The starting design, a 63-residue minibinder, lay with one helix and one strand against a largely hydrophobic patch of a DUF7053 domain-containing protein from Hypocreales. Every structure and outcome here came from prediction, with nothing measured in an assay.

Target sequence: MSSWLNTTATLQNVTTLPAGISIAKALEVIQNHNLHMQCDPHMVKYESIPRPSKVETPTIPANSGLVAVGEPEYYCVTDKVHTLPAGLWDSNVESTNEFVNLEKGVFVRLYSPLNVVMETVWTVRENGNGGIELVEDVLIKASRLLVGTVKNMCSTNWTTFHGKIVNLMKEGSSSSS

Starting binder sequence: KEITITLYLRNDDDDDDDMLMRQTFTVDDDGNVSFAVALLLAAARDNGISPENVRIVVRVRPQ

A model of the two together, with the target as the first chain:
Amino acid sequence: MSSWLNTTATLQNVTTLPAGISIAKALEVIQNHNLHMQCDPHMVKYESIPRPSKVETPTIPANSGLVAVGEPEYYCVTDKVHTLPAGLWDSNVESTNEFVNLEKGVFVRLYSPLNVVMETVWTVRENGNGGIELVEDVLIKASRLLVGTVKNMCSTNWTTFHGKIVNLMKEGSSSSS
Amino acid sequence: KEITITLYLRNDDDDDDDMLMRQTFTVDDDGNVSFAVALLLAAARDNGISPENVRIVVRVRPQ
Repeated sequence: MSSWLNTTATLQNVTTLPAGISIAKALEVIQNHNLHMQCDPHMVKYESIPRPSKVETPTIPANSGLVAVGEPEYYCVTDKVHTLPAGLWDSNVESTNEFVNLEKGVFVRLYSPLNVVMETVWTVRENGNGGIELVEDVLIKASRLLVGTVKNMCSTNWTTFHGKIVNLMKEGSSSSS
Repeated sequence: KEITITLYLRNDDDDDDDMLMRQTFTVDDDGNVSFAVALLLAAARDNGISPENVRIVVRVRPQ
């Protein structure tokens, strides 16, 4: 009867930052919404929008004591998605993105077709070895039909995104602007 | 105009297909329609649903 009801899946992507990048610089980069969105290799364009009437009230995950430090900002983001191998069929997909800066990171909620919702918490933290990590925690809310496929898509494309973010952190640490 | 995507799965025990999923889009969402179809096909494959048991219907209706 209801075997295809919505469910959740989670994943975590972690990148160790190169030496010389401070926590403050890392936060500056990920909390700059323009820079953050520009690092998505699929992003074609975005525009600021008013809060859509159908989005839920922002909910920051209470685990680990994350604290919002800004108001939610909303964007209509257009991504180019390759729906067939070798770029045989490309689609421009519009999604609503919600960004909320946090004391130690940024919360991003994405609304996409077929009622897929992804809630991502980006944080910067010290690890047990004295290094600094960029941590991306993703919660996927989708139909049981879709959730595994969406999780696989998230798991295969994150390294380019993290790599671009780290490059911006490195550029800002050694040069102006 | 409205664009409706419906995913049907062939029922093992009769000739009627079960509707698994449906979403309606506006005309401005044509890239989203294409993505939704691709996602449904990938999801059917990932769930081990044989292609002969899958039917995706796209309908366009005037407003």

On the binder's helix, F35 sat among target V81, V93, P113 and M153, while A36, L39, L40 and A43 covered a cluster of target leucines, L114, L145 and L146. Binder N32, D46 and N47 added hydrogen bonds. The binder's second strand contributed M21, Q23 and F25.

The first variant combined Q23D, F35L, A38V and A43V, and predicted affinity decreased sharply. In the parent, Q23 had hydrogen-bonded to the backbone of target L114, F35 had met the patch around target V93, and the alanines had rested on target T83, L145 and L146. The variant could not be placed reliably, and no single replacement could be blamed.

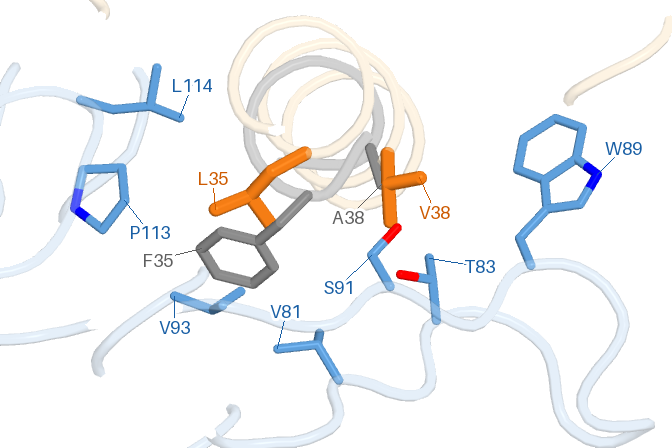
F35L and A38V near target V81, T83, V93 and P113, with old side chains in gray, new ones in orange and target residues in blue. Here and below, any dashes link polar atoms that lie close in one sampled model; a bond that most other predictions lack is treated as absent in the text.

With A43E, predicted binding was much weaker. The small helix alanine had fitted against target L145 and L146, and no dependable pose emerged with glutamate. A longer, charged side chain probably had neither room nor a polar partner there.

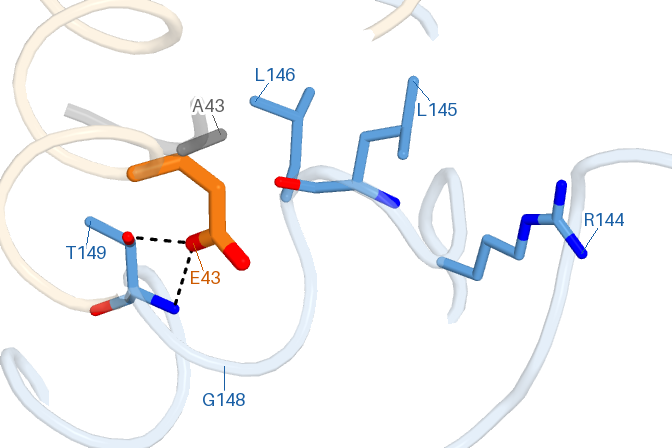
A43E beside target L145, L146 and T149.

L39H was expected to reduce affinity greatly. The leucine had reached from the helix to target L114, L146 and T149. The variant's placement was uncertain, but a polar ring plausibly made a poor match for this greasy surface.

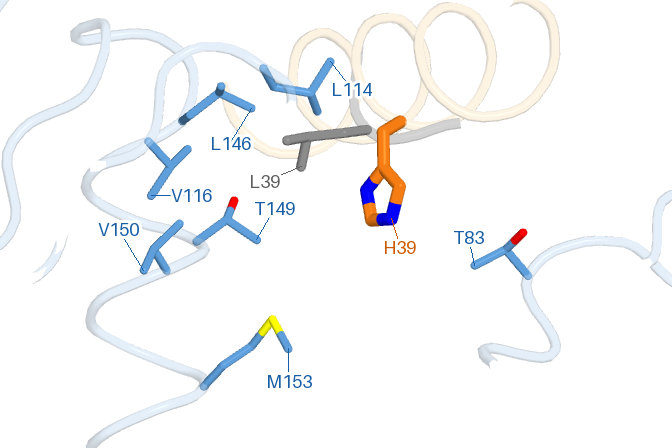
L39H with target L114, L146, T149 and M153.

When N11A, M21D, S34E and A36S came together, the modelled interaction got weaker. Binder position 21 traded contacts with target L114 and L146 for one with L145 and a hydrogen bond to S143. On the helix, S36 lost the alanine's contact with target L114, and E34 put a negative charge near target E94. Binder loop position 11 stayed off the interface. Lost packing or repulsion could have contributed, but the effects were not separated.

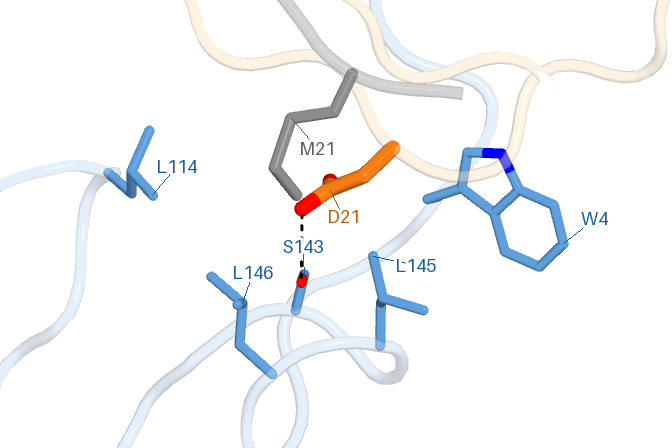
M21D among target L114, S143, L145 and L146.

After L40G, predicted affinity decreased. The leucine had leaned on target L114, which glycine only grazed, and binder L39 lost target T149. New contacts from binder L20 and M21 did not compensate. Glycine removed hydrophobic surface and may also have loosened the helix.

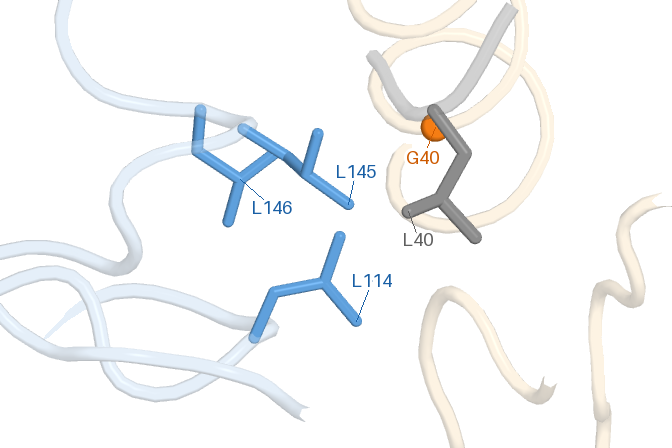
L40G near target L114, L145 and L146.

For the variant carrying S34N, F35L, L39M and A43L, predicted binding was far weaker. Binder S34 had been peripheral, but the other three residues had spanned the hydrophobic site from target V81 to L146. Their replacements were nonpolar too, so shape may have mattered, though there was no trustworthy pose to test that idea.

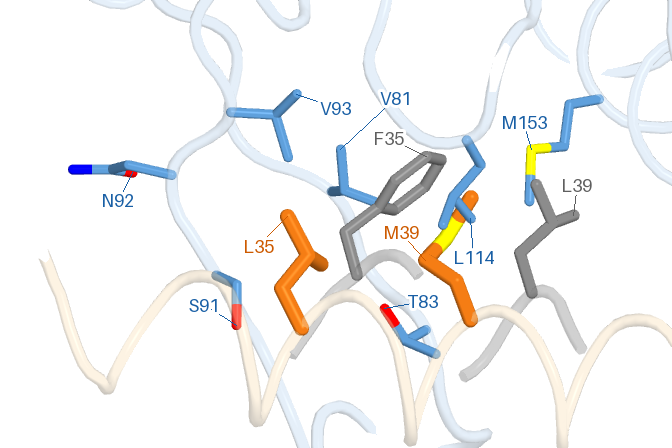
F35L and L39M with target V81, V93, L114 and M153.

F35N was expected to reduce affinity. Asparagine kept contact with target V93 and hydrogen-bonded to target T83, but gave up V81, P113 and M153. The polar bond apparently could not replace the broad surface covered by the ring.

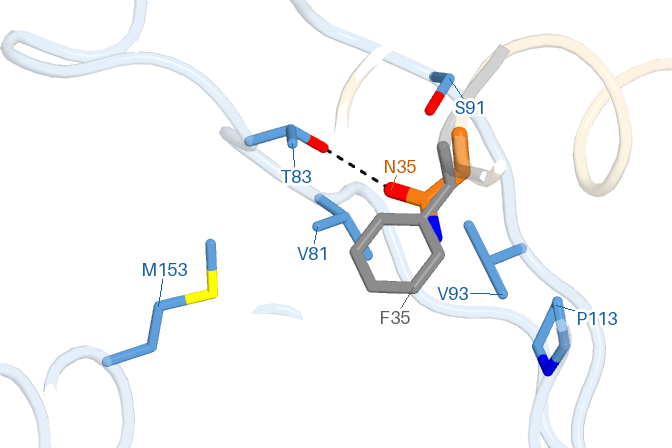
F35N near target V81, T83, V93 and P113.

Together, L20N, M21L, G31A and L39F left predicted affinity about the same, and the parent was retained. Binder F39 kept the leucine's contacts and also reached target V150 and M153. However, the pose shifted: binder position 21 moved from target L114 and L146 to W4, and binder Q23 bonded to target S143 instead of L114. Binder positions 20 and 31 made little or no contact. Gains and losses may have cancelled.

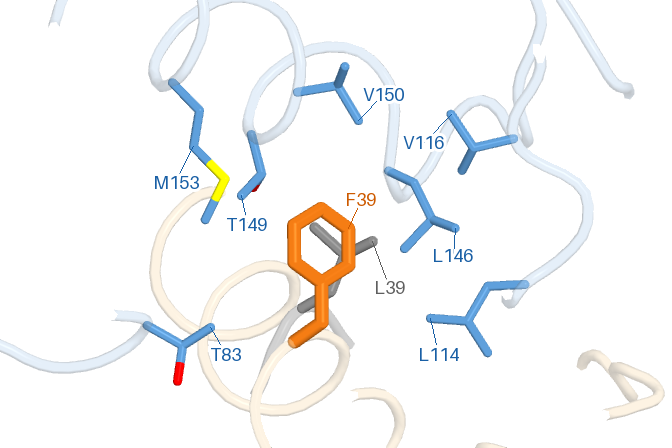
L39F among target L114, L146, T149, V150 and M153.

With N32Q, F35H, A38E and D46N, the modelled interaction got much weaker. These helix replacements altered the residues that had hydrogen-bonded to the target at E94 and T149, and put polar groups where nonpolar ones had met target V93 and T83. Without a reliable pose, their shares of the loss remained unknown.

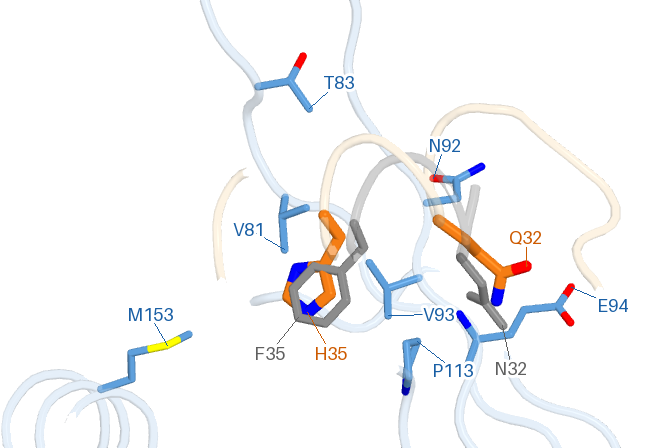
F35H and N32Q near target V81, V93, E94 and P113.

F35L on its own made predicted binding weaker. Leucine still touched target V93 and P113 but fell short of V81 and M153, and binder L39 lost target T149. Taken with F35N, this suggested that the position needed the ring's reach as well as its hydrophobicity.

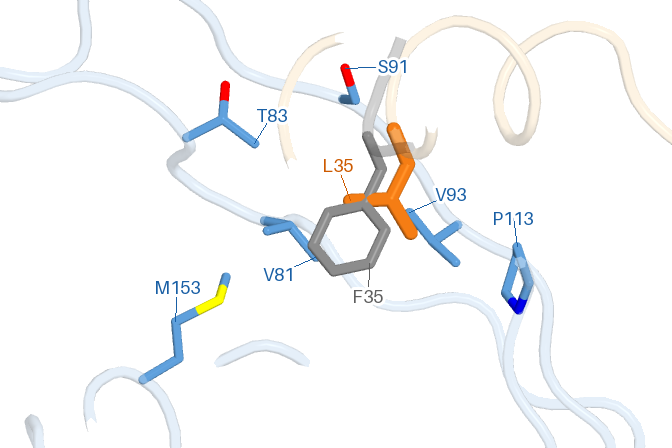
F35L with target V81, V93, P113 and M153.

M21D alone was expected to enhance affinity, and this variant became the parent. The strand methionine had lain against target L114 and L146, whereas aspartate hydrogen-bonded to target W4. In the shifted pose, binder F25 took over both leucines and binder L7 reached target L145, although binder Q23 lost target L114. The gain may have come from this repacking as much as from the new bond. It also suggested that the other replacements had held back the earlier combination containing M21D.

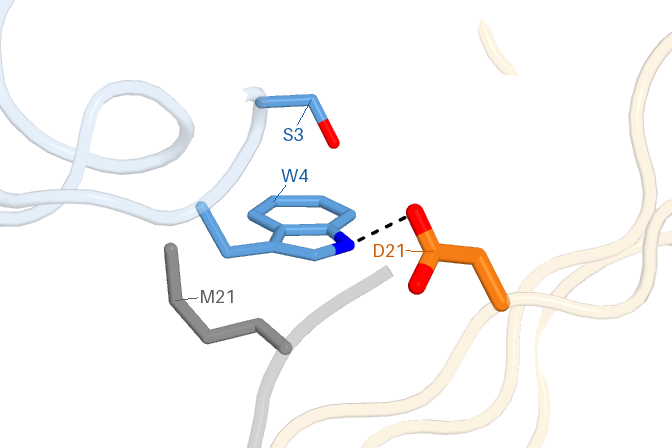
M21D near target S3 and W4, with the old binder laid onto the new pose.

N32D left predicted binding essentially unchanged and was not kept. The helix asparagine had bonded to the backbone of target E94 and touched P113, while aspartate made no stable contact. As the pose moved, binder D21 picked up target S143 and L145, possibly offsetting the loss.

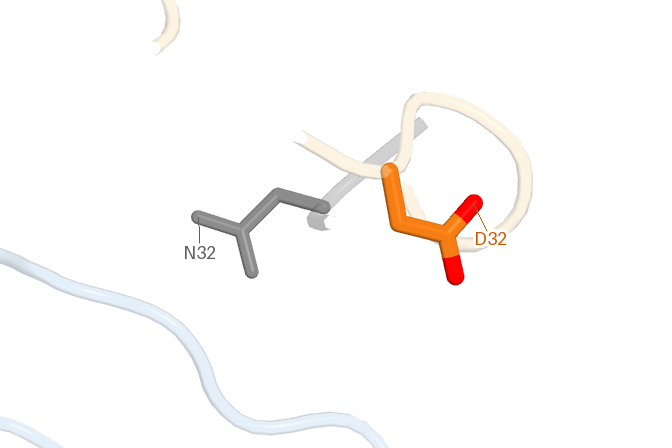
N32D, with the old binder laid onto the new pose and no target residue close enough to draw.

With R22L, predicted affinity decreased. This strand arginine had made no lasting contact, and leucine merely brushed target S2. The pose shifted, bringing binder D28 near the like charge of target E94 and taking binder F25 off target L146. The replaced residue's own contacts did not explain the result.

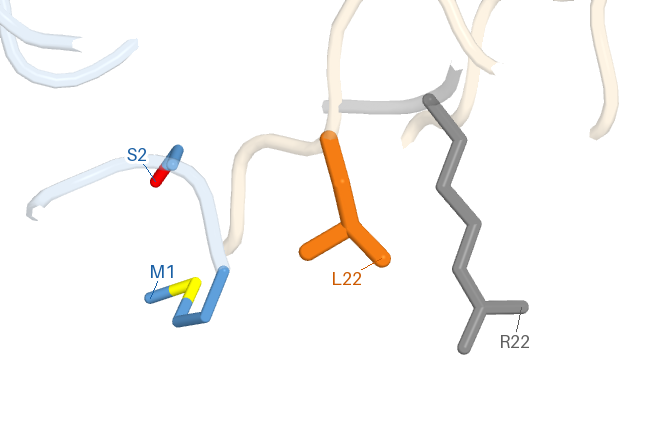
R22L near target M1 and S2, with the old binder superimposed on the new pose.

Q23H made the modelled interaction stronger and was carried forward alongside M21D. In the parent, glutamine had only skimmed target W4 and S143. Histidine hydrogen-bonded to the backbone of target L114 and lay against L114 and L146, so its ring seemed to suit a spot offering both a polar partner and nonpolar surface. Along the same strand, binder D21 gained target S143 and L145, and the backbone of binder T24 bonded to target N115.

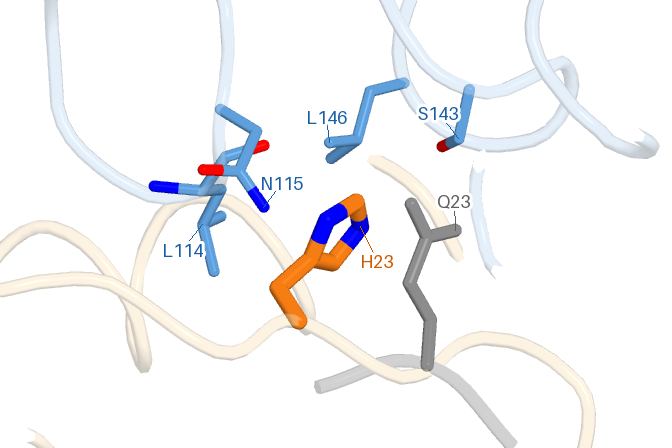
Q23H among target L114, N115, S143 and L146, with the old binder laid onto the new pose.

A36S was expected to reduce affinity. Serine exchanged the alanine's contact with target L114 for a hydrogen bond to target S91, and binder F35 lost target M153. Both variants containing S36 lost these two contacts, suggesting that a hydroxyl fitted poorly on this face of the helix.

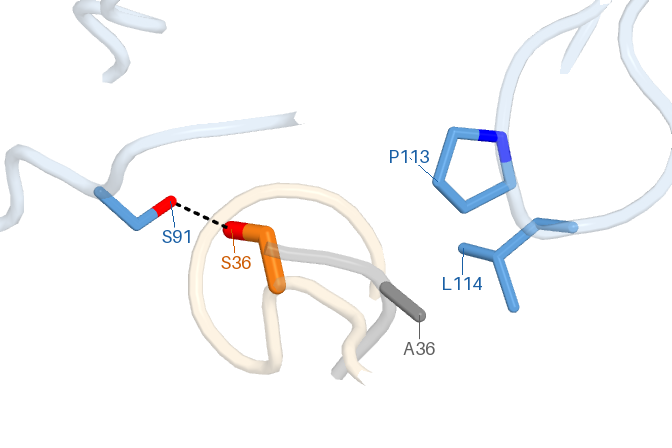
A36S beside target S91, P113 and L114.

When M19I, D28S, N32D and S34E were combined, predicted affinity increased, and all four entered the parent. In the binder's loop, S28 replaced a like-charge encounter with target E94 by a hydrogen bond, and binder D29 no longer lay close to that glutamate. Binder E34 bonded to target W89 and S91 and rested on W89, where serine had hardly reached S91. Binder D32 kept the bond to the target backbone at E94, and binder I19 only grazed target W4. Less repulsion and new bonds were plausible causes, but no replacement could be credited individually.

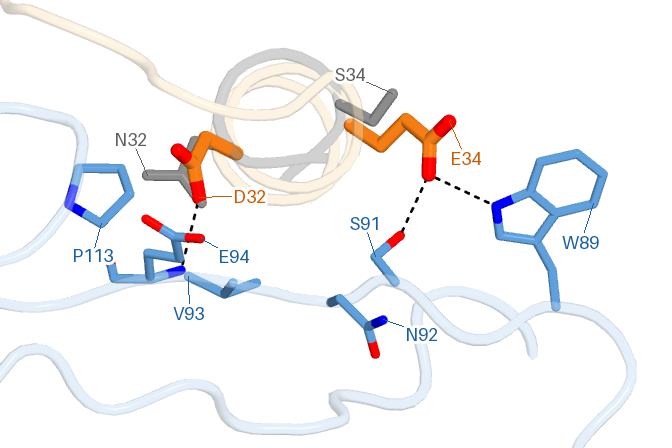
N32D and S34E with target W89, S91, E94 and P113.

The combination of I19W, R22H, S28L and A43Q made predicted binding far weaker. No convincing pose was found. Leucine could not have kept the serine's hydrogen bond to target E94, and glutamine may have crowded target L145 and L146. Binder positions 19 and 22 had made only glancing contact with target W4, but their replacements could not be ruled out as causes.

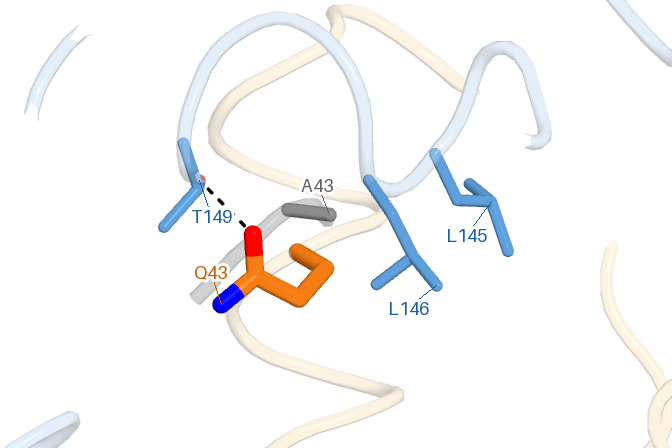
A43Q beside target L145, L146 and T149.

After Y8W, predicted affinity decreased steeply. Neither residue at this position in the binder's first strand made steady contact with the target. Yet binder D21 lost target S143 and L145, and binder H23 lost its bond to target L114, while binder L9 and H23 gained target W4. The larger ring may have disturbed the neighbouring strand indirectly.

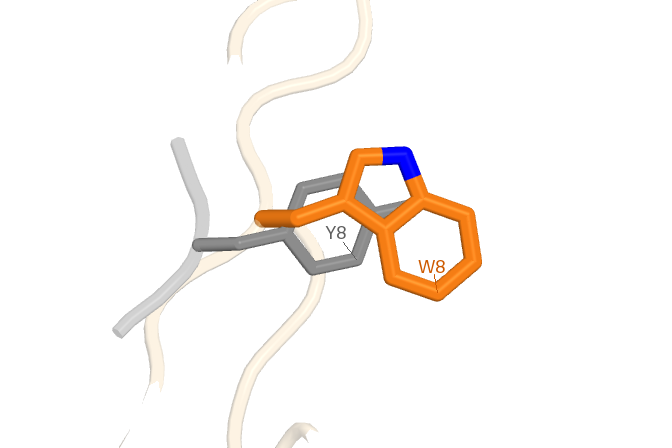
Y8W, with no target residue near enough to draw.

The best design overall carried M19I, M21D, Q23H, D28S, N32D and S34E. Its predicted binding was far stronger than that of the starting design, and its interface was modelled with confidence.

Final binder sequence: KEITITLYLRNDDDDDDDILDRHTFTVSDDGDVEFAVALLLAAARDNGISPENVRIVVRVRPQ

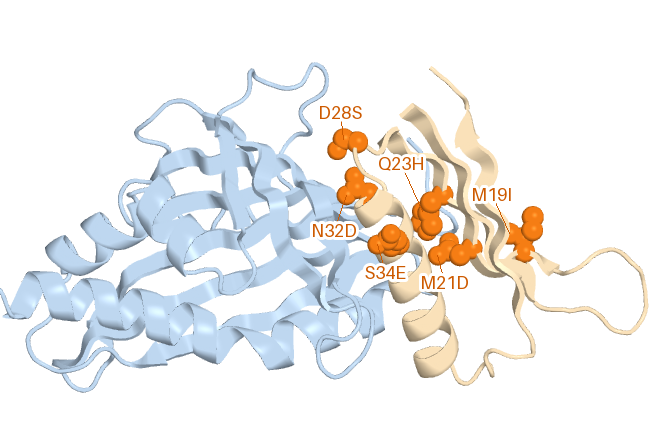
The whole final complex, with the target in pale blue, the binder in pale orange and side chains that differ from the start as orange spheres.

Against this target, the predictions favored a closely fitted nonpolar helix face: a large aromatic at binder position 35 over target V81, V93 and P113, leucines at binder 39 and 40, and small alanines at binder 36 and 43 against the target's leucine cluster. Phenylalanine at binder 39 was tolerated in one combination. On the binder's strand, they favored D21 bonding to target S143 and H23 bonding to the target backbone at L114, with binder F25 covering target P113 and L114. At the rim, binder S28, D32 and E34 were favored as part of a group, supplying hydrogen bonds to target E94, W89 and S91.

The predictions argued against polar residues at binder 35, 36 and 39, smaller ones at 35 and 40, and tryptophan at 8. Every variant that enlarged binder A43 fared much worse, although only glutamate was tested alone. More tentatively, they favored keeping acidic side chains away from the charge of target E94.